Researcher: The target is a DUF3158 family protein from Pasteurellaceae.

Target sequence: MYRELAKKADVNNVLKQLFSHLETEADYQILFEQVHQARTAFMDYQLEMVQRVRASELQHLPIFMIKDKSSSSGGTFLRWRSMHHTGTGETVWQPLLTDSHVPESLRNQLVAVEKDRILVNMQISIFNYILRQLSECASKIEKVENAL

Starting minibinder: MSLEELERIFRENVGVSFETAYKAYGKKDPEEDLEDFVYKSFKHIRLYGPKALVEFMRKQVGL

Modeller: All structures and binding outcomes here are predictions, with no measurements behind them.

Researcher: Does E to G at binder position 31 damage predicted binding?

Modeller: No, it improves, making this candidate the current lead. The loop glutamate forms salt bridges with target R79 and R81 but sits against the negative D68. Glycine only grazes that surface. Relief from repulsion may outweigh the lost bridges.

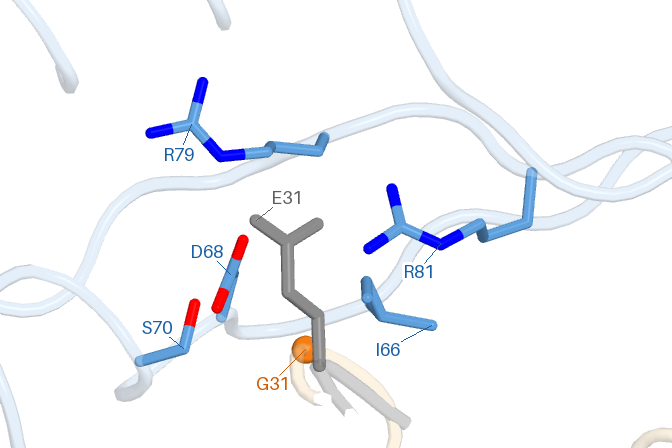
E to G at position 31, old side chain gray and new orange, with target D68, R79 and R81 in blue. These views use one predicted model apiece and draw its polar contacts as dashes; the description keeps to bonds found in a majority of the models.

Researcher: I need to at least match the current lead. Does D to A at position 29 with K to E at position 40 clear that bar?

Modeller: Yes, it is predicted to surpass it, and both mutations carry forward. Loop position 29 trades a salt bridge with target R81 for a backbone hydrogen bond. Position 40, in helix 3, lies against target F64 and M83 with either charge. Neither mutation can be credited alone.

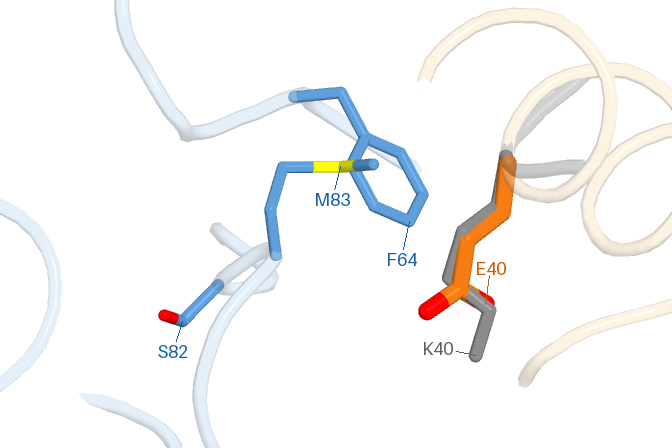
K to E at position 40, with target F64 and M83.

Researcher: What does E to V at position 32 do?

Modeller: It greatly impairs modelled binding. Valine keeps this loop against target F64 and I66 but cannot replace glutamate's salt bridge to R81. Binder D36 and Y39 also lose packing, which may add to the cost in this background.

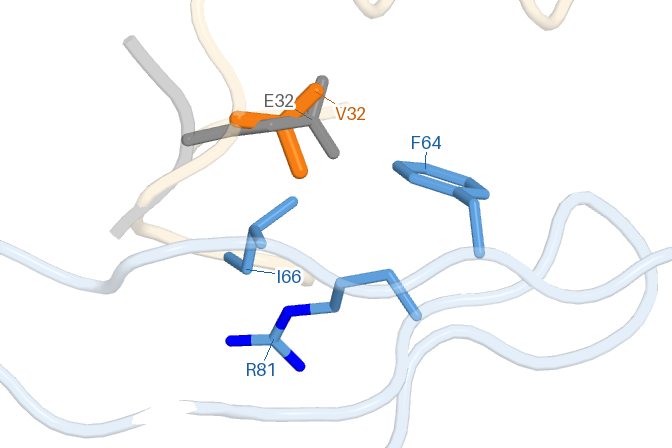
E to V at position 32, with target F64, I66 and R81.

Researcher: Is E to V at position 32 tolerated alongside E to K at position 40?

Modeller: No, predicted affinity drops sharply. The mutations remove the glutamate that pairs with target R81 and the one resting on target F64 and M83. No reliable bound arrangement emerges, so the new contacts are unknown.

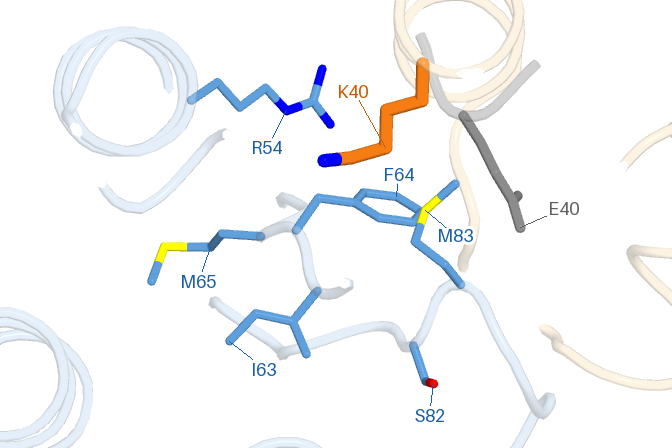
E to K at position 40, overlaid on the lead's pose near target F64 and M83.

Researcher: Assess whether G to R at position 26 with E to K at position 40 harms computed binding.

Modeller: It does, badly. Position 26, in helix 2, has no lasting target contact either way. Binder K40 keeps its packing and hydrogen-bonds to the target's S82 backbone, while binder E32 and F56 lose touch with target F64 and H84, respectively. These shifts don't clearly explain so large a drop.

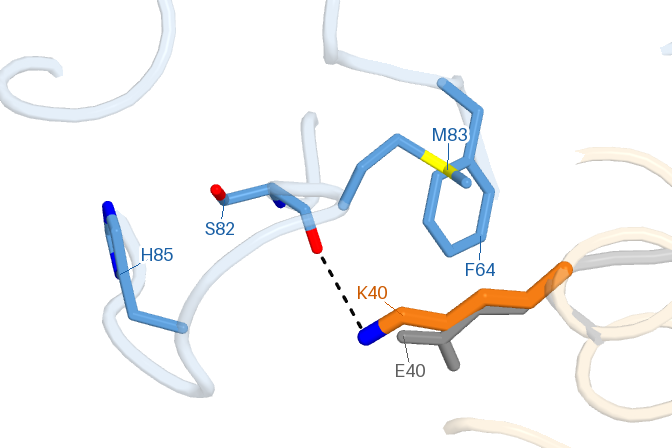
E to K at position 40, with target F64, S82 and M83.

Researcher: Does K to S at position 28 with E to V at position 40 measure up to the current lead?

Modeller: No, it is predicted to fall short. Serine gives up the lysine's contact from helix 2 to target T86, while valine still meets target F64 and M83. Binder E32 and F56 again lose packing. Either mutation could be responsible.

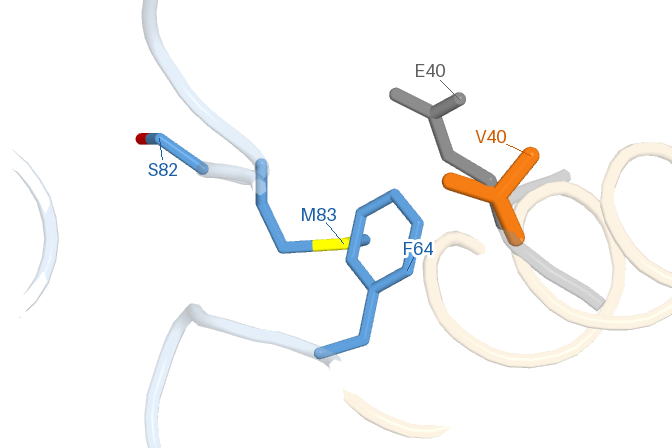
E to V at position 40, with target F64 and M83.

Researcher: Explain the effect of K to I at position 43 with F to V at position 56.

Modeller: Predicted binding is severely impaired, with no dependable placement on the target. From helix 3, binder K43 hydrogen-bonds to the backbone of target Q59, L61 and I63, which isoleucine's side chain cannot do. Binder F56, in helix 4, covers target M83 and H84, and valine has less reach. Both losses may matter.

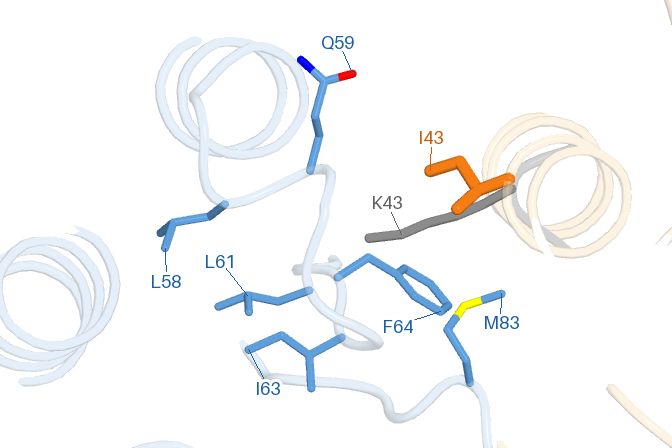
K to I at position 43, overlaid on the lead's pose near target Q59, L61 and I63.

Researcher: Is Y to E at position 39 tolerated?

Modeller: No, much of the computed affinity is lost, and the binding geometry becomes uncertain. This helix 3 tyrosine rests against target R54 and F64. Glutamate could in principle pair with the arginine, but the patch appears to prefer a broad ring.

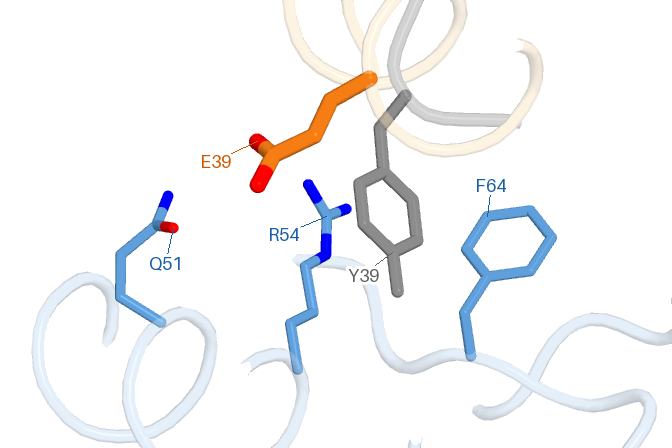
Y to E at position 39, overlaid on the lead's pose near target R54 and F64.

Researcher: Does Q to V at position 60 hurt modelled binding?

Modeller: No, it improves, and this candidate becomes the current lead. The helix 4 glutamine only brushes target T86, whereas valine settles against target H85. A compact nonpolar group seems to suit that loop, although binder E40 loses contact with target M83.

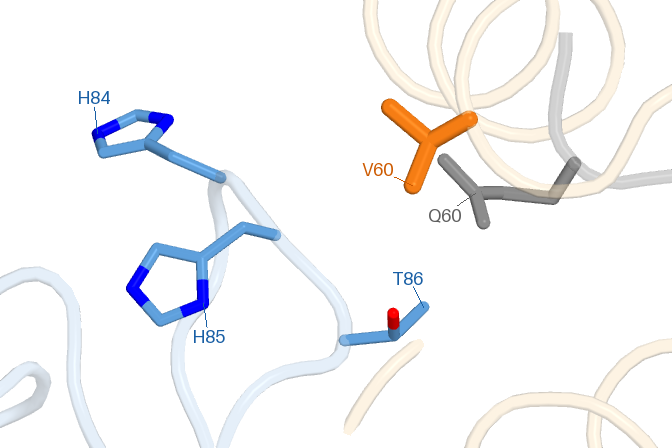
Q to V at position 60, with target H85 and T86.

Researcher: Is a candidate with Y to F at position 39 and R to A at position 46 at least as good?

Modeller: No, it is predicted to fall far short, with no trustworthy complex. Phenylalanine keeps the ring that meets target R54 and F64 but lacks the hydroxyl. Alanine removes a helix 3 arginine that just skims target Q59. The hydroxyl or the charge could matter, but the contacts don't settle it.

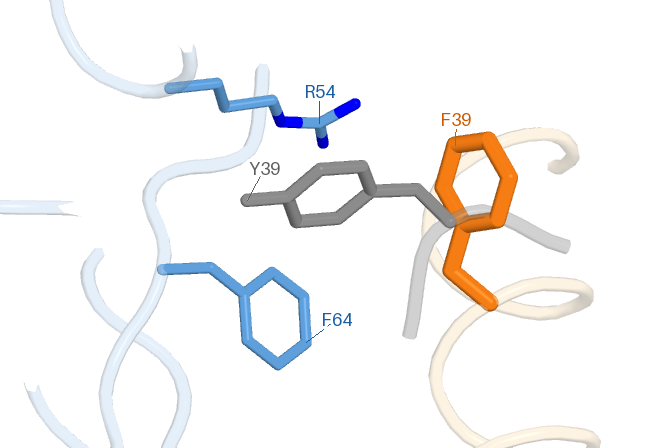
Y to F at position 39, overlaid on the lead's pose near target R54 and F64.

Researcher: What happens with A to I at position 29 and L to F at position 47?

Modeller: Expected binding weakens greatly, and the binder's placement is unclear. Binder A29 sits against target T86, while L47, in helix 3, lightly touches target H60 and L61. Both replacements add bulk, so crowding at either site is plausible.

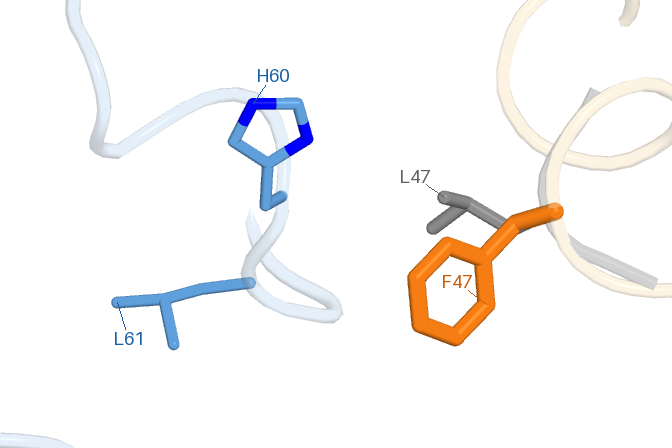
L to F at position 47, overlaid on the lead's pose near target H60 and L61.

Researcher: With binder V60 in place, is E to V at position 32 tolerated?

Modeller: No, predicted affinity again falls steeply. Valine touches target F64, I66 and R81, but the salt bridge goes. As before, binder D36 comes away from target I66, and binder Y39 from target F64, suggesting that helix 3 sits less snugly.

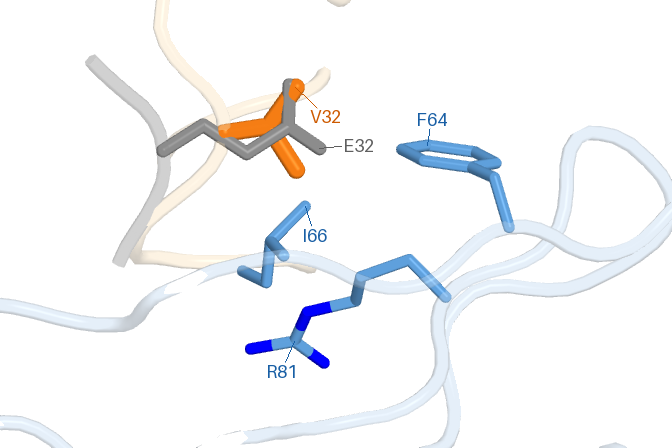
E to V at position 32, with target F64, I66 and R81.

Researcher: Do E to D at position 40 and Y to W at position 48 damage computed binding?

Modeller: No, it stays about level, and the current lead is kept. Aspartate preserves the contact with target F64. Tryptophan, in helix 3, reaches target P62 and M83 as well as H84, but the wider coverage brings this pair no clear gain.

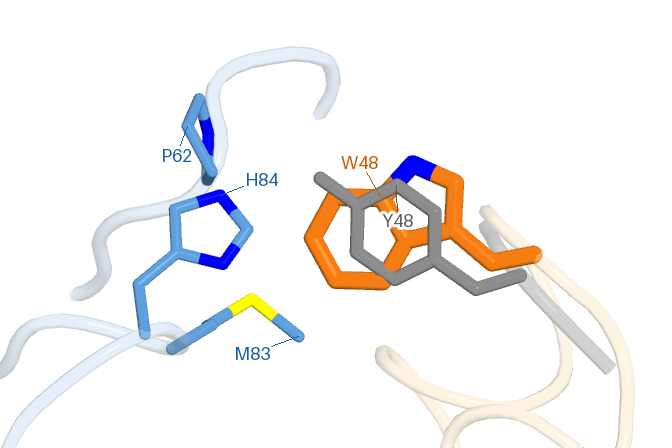
Y to W at position 48, with target P62, M83 and H84.

Researcher: Does K to W at position 43 keep pace with the current lead?

Modeller: No, it is predicted to trail far behind, with no convincing fit. This mutation isolates the lysine, whose amino group suits the backbone carbonyls of target Q59, L61 and I63. A bulky ring probably cannot reproduce those hydrogen bonds.

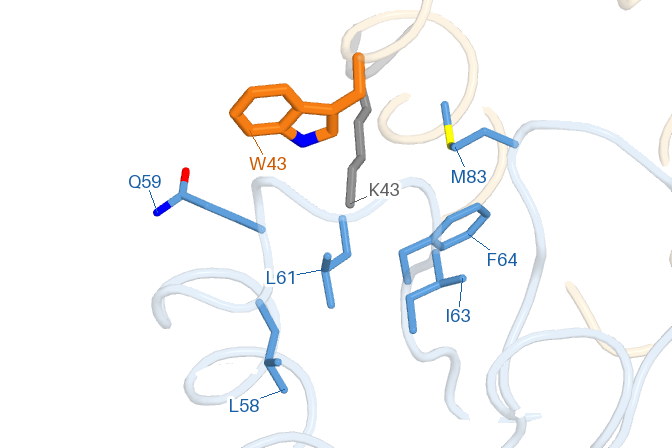
K to W at position 43, overlaid on the lead's pose near target Q59, L61 and I63.

Researcher: Explain what G to N at position 31 and D to T at position 36 do.

Modeller: They strongly impair modelled binding. Asparagine meets target D68 and hydrogen-bonds to the K69 backbone. Threonine, in helix 3, stays on target I66 but forfeits the salt bridge to R54. Losing that bridge, or glycine's flexibility, may outweigh the new contacts.

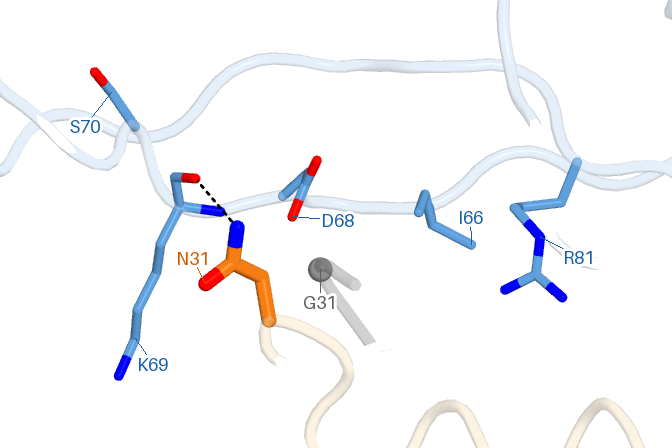
G to N at position 31, with target D68 and K69.

Researcher: Does the current lead, with its V60, tolerate E to V at position 32 plus E to K at position 40?

Modeller: Yes, predicted affinity even improves, and both mutations carry forward. Binder V32 lies against target I66 and R81, giving up the salt bridge and the F64 contact. Binder K40 covers target F64 and M83 and hydrogen-bonds to the M83 backbone. Binder Y48 gains a hydrogen bond to target H84.

This pair fares far worse with Q60 in the binder, as does V32 with E40, so the three positions appear interdependent. The contacts don't explain the role of V60, which here leaves target H85.

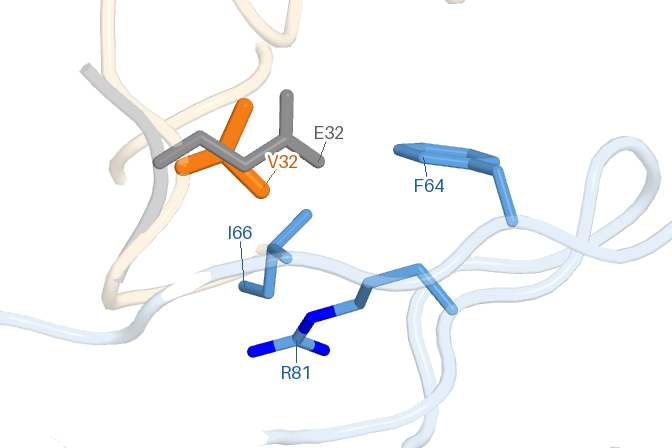
E to V at position 32, with target F64, I66 and R81.

Researcher: Assess whether A to W at position 29 harms predicted binding.

Modeller: It does, severely, leaving no credible bound structure. The alanine now tucks against target R81, where there is probably too little room for tryptophan.

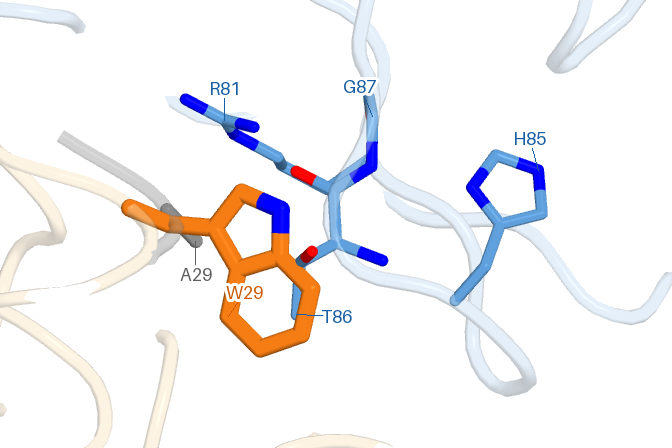
A to W at position 29, overlaid on the lead's pose near target R81 and T86.

Researcher: Does Y to L at position 25 with A to E at position 29 at least equal the current lead?

Modeller: No, it is predicted to be far weaker, and its contacts cannot be trusted. Leucine replaces a helix 2 ring that rests on target T86. Glutamate might attract target R81 but needs more space than alanine. Either change could be the cause.

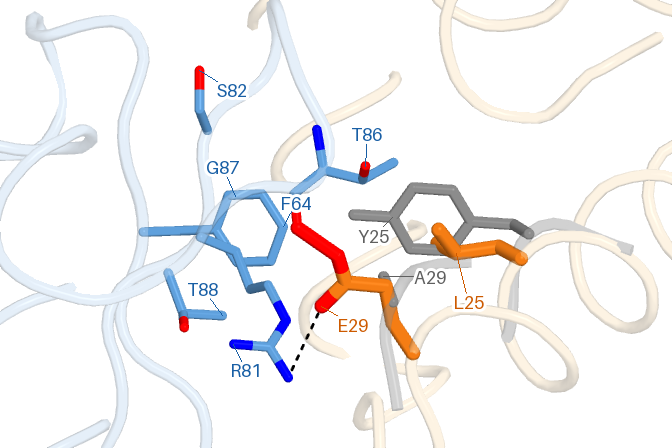
A to E at position 29 and Y to L at position 25, with target R81 and T86.

Researcher: Which candidate ranks best overall?

Modeller: The one carrying D to A at position 29, E to G at position 31, E to V at position 32 and Q to V at position 60, with position 40 back at its starting lysine. It is predicted to bind far better than the start, with a confidently modelled interface.

Its sequence: MSLEELERIFRENVGVSFETAYKAYGKKAPGVDLEDFVYKSFKHIRLYGPKALVEFMRKVVGL

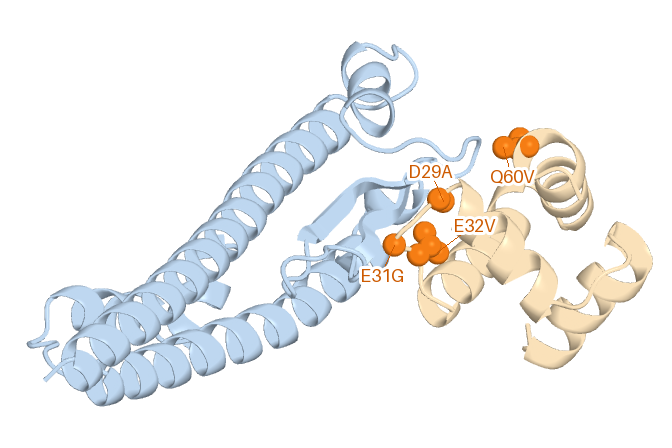
The whole final complex, target pale blue and binder pale orange, with side chains that differ from the start as orange spheres.

Researcher: What does this target want from a binder?

Modeller: The predictions favor an interface built on binder helix 3: lysine at 43 for the backbone of target Q59, L61 and I63, tyrosine at 39 against target R54 and F64, and acidic residues at 35 and 36 paired with target R54. Around it, binder Y48 and F56 meet target H84, and binder Y25 meets target T86.

In the binder's loop, they favor small residues, with alanine at 29 beside target R81 and glycine at 31 near target D68. Valine at 32 is favored only with both lysine at 40 and valine at 60; in the other backgrounds tried, glutamate does much better there. They argue against bulk at 29, negative charge at 31, and giving up the binder's Y39 or K43.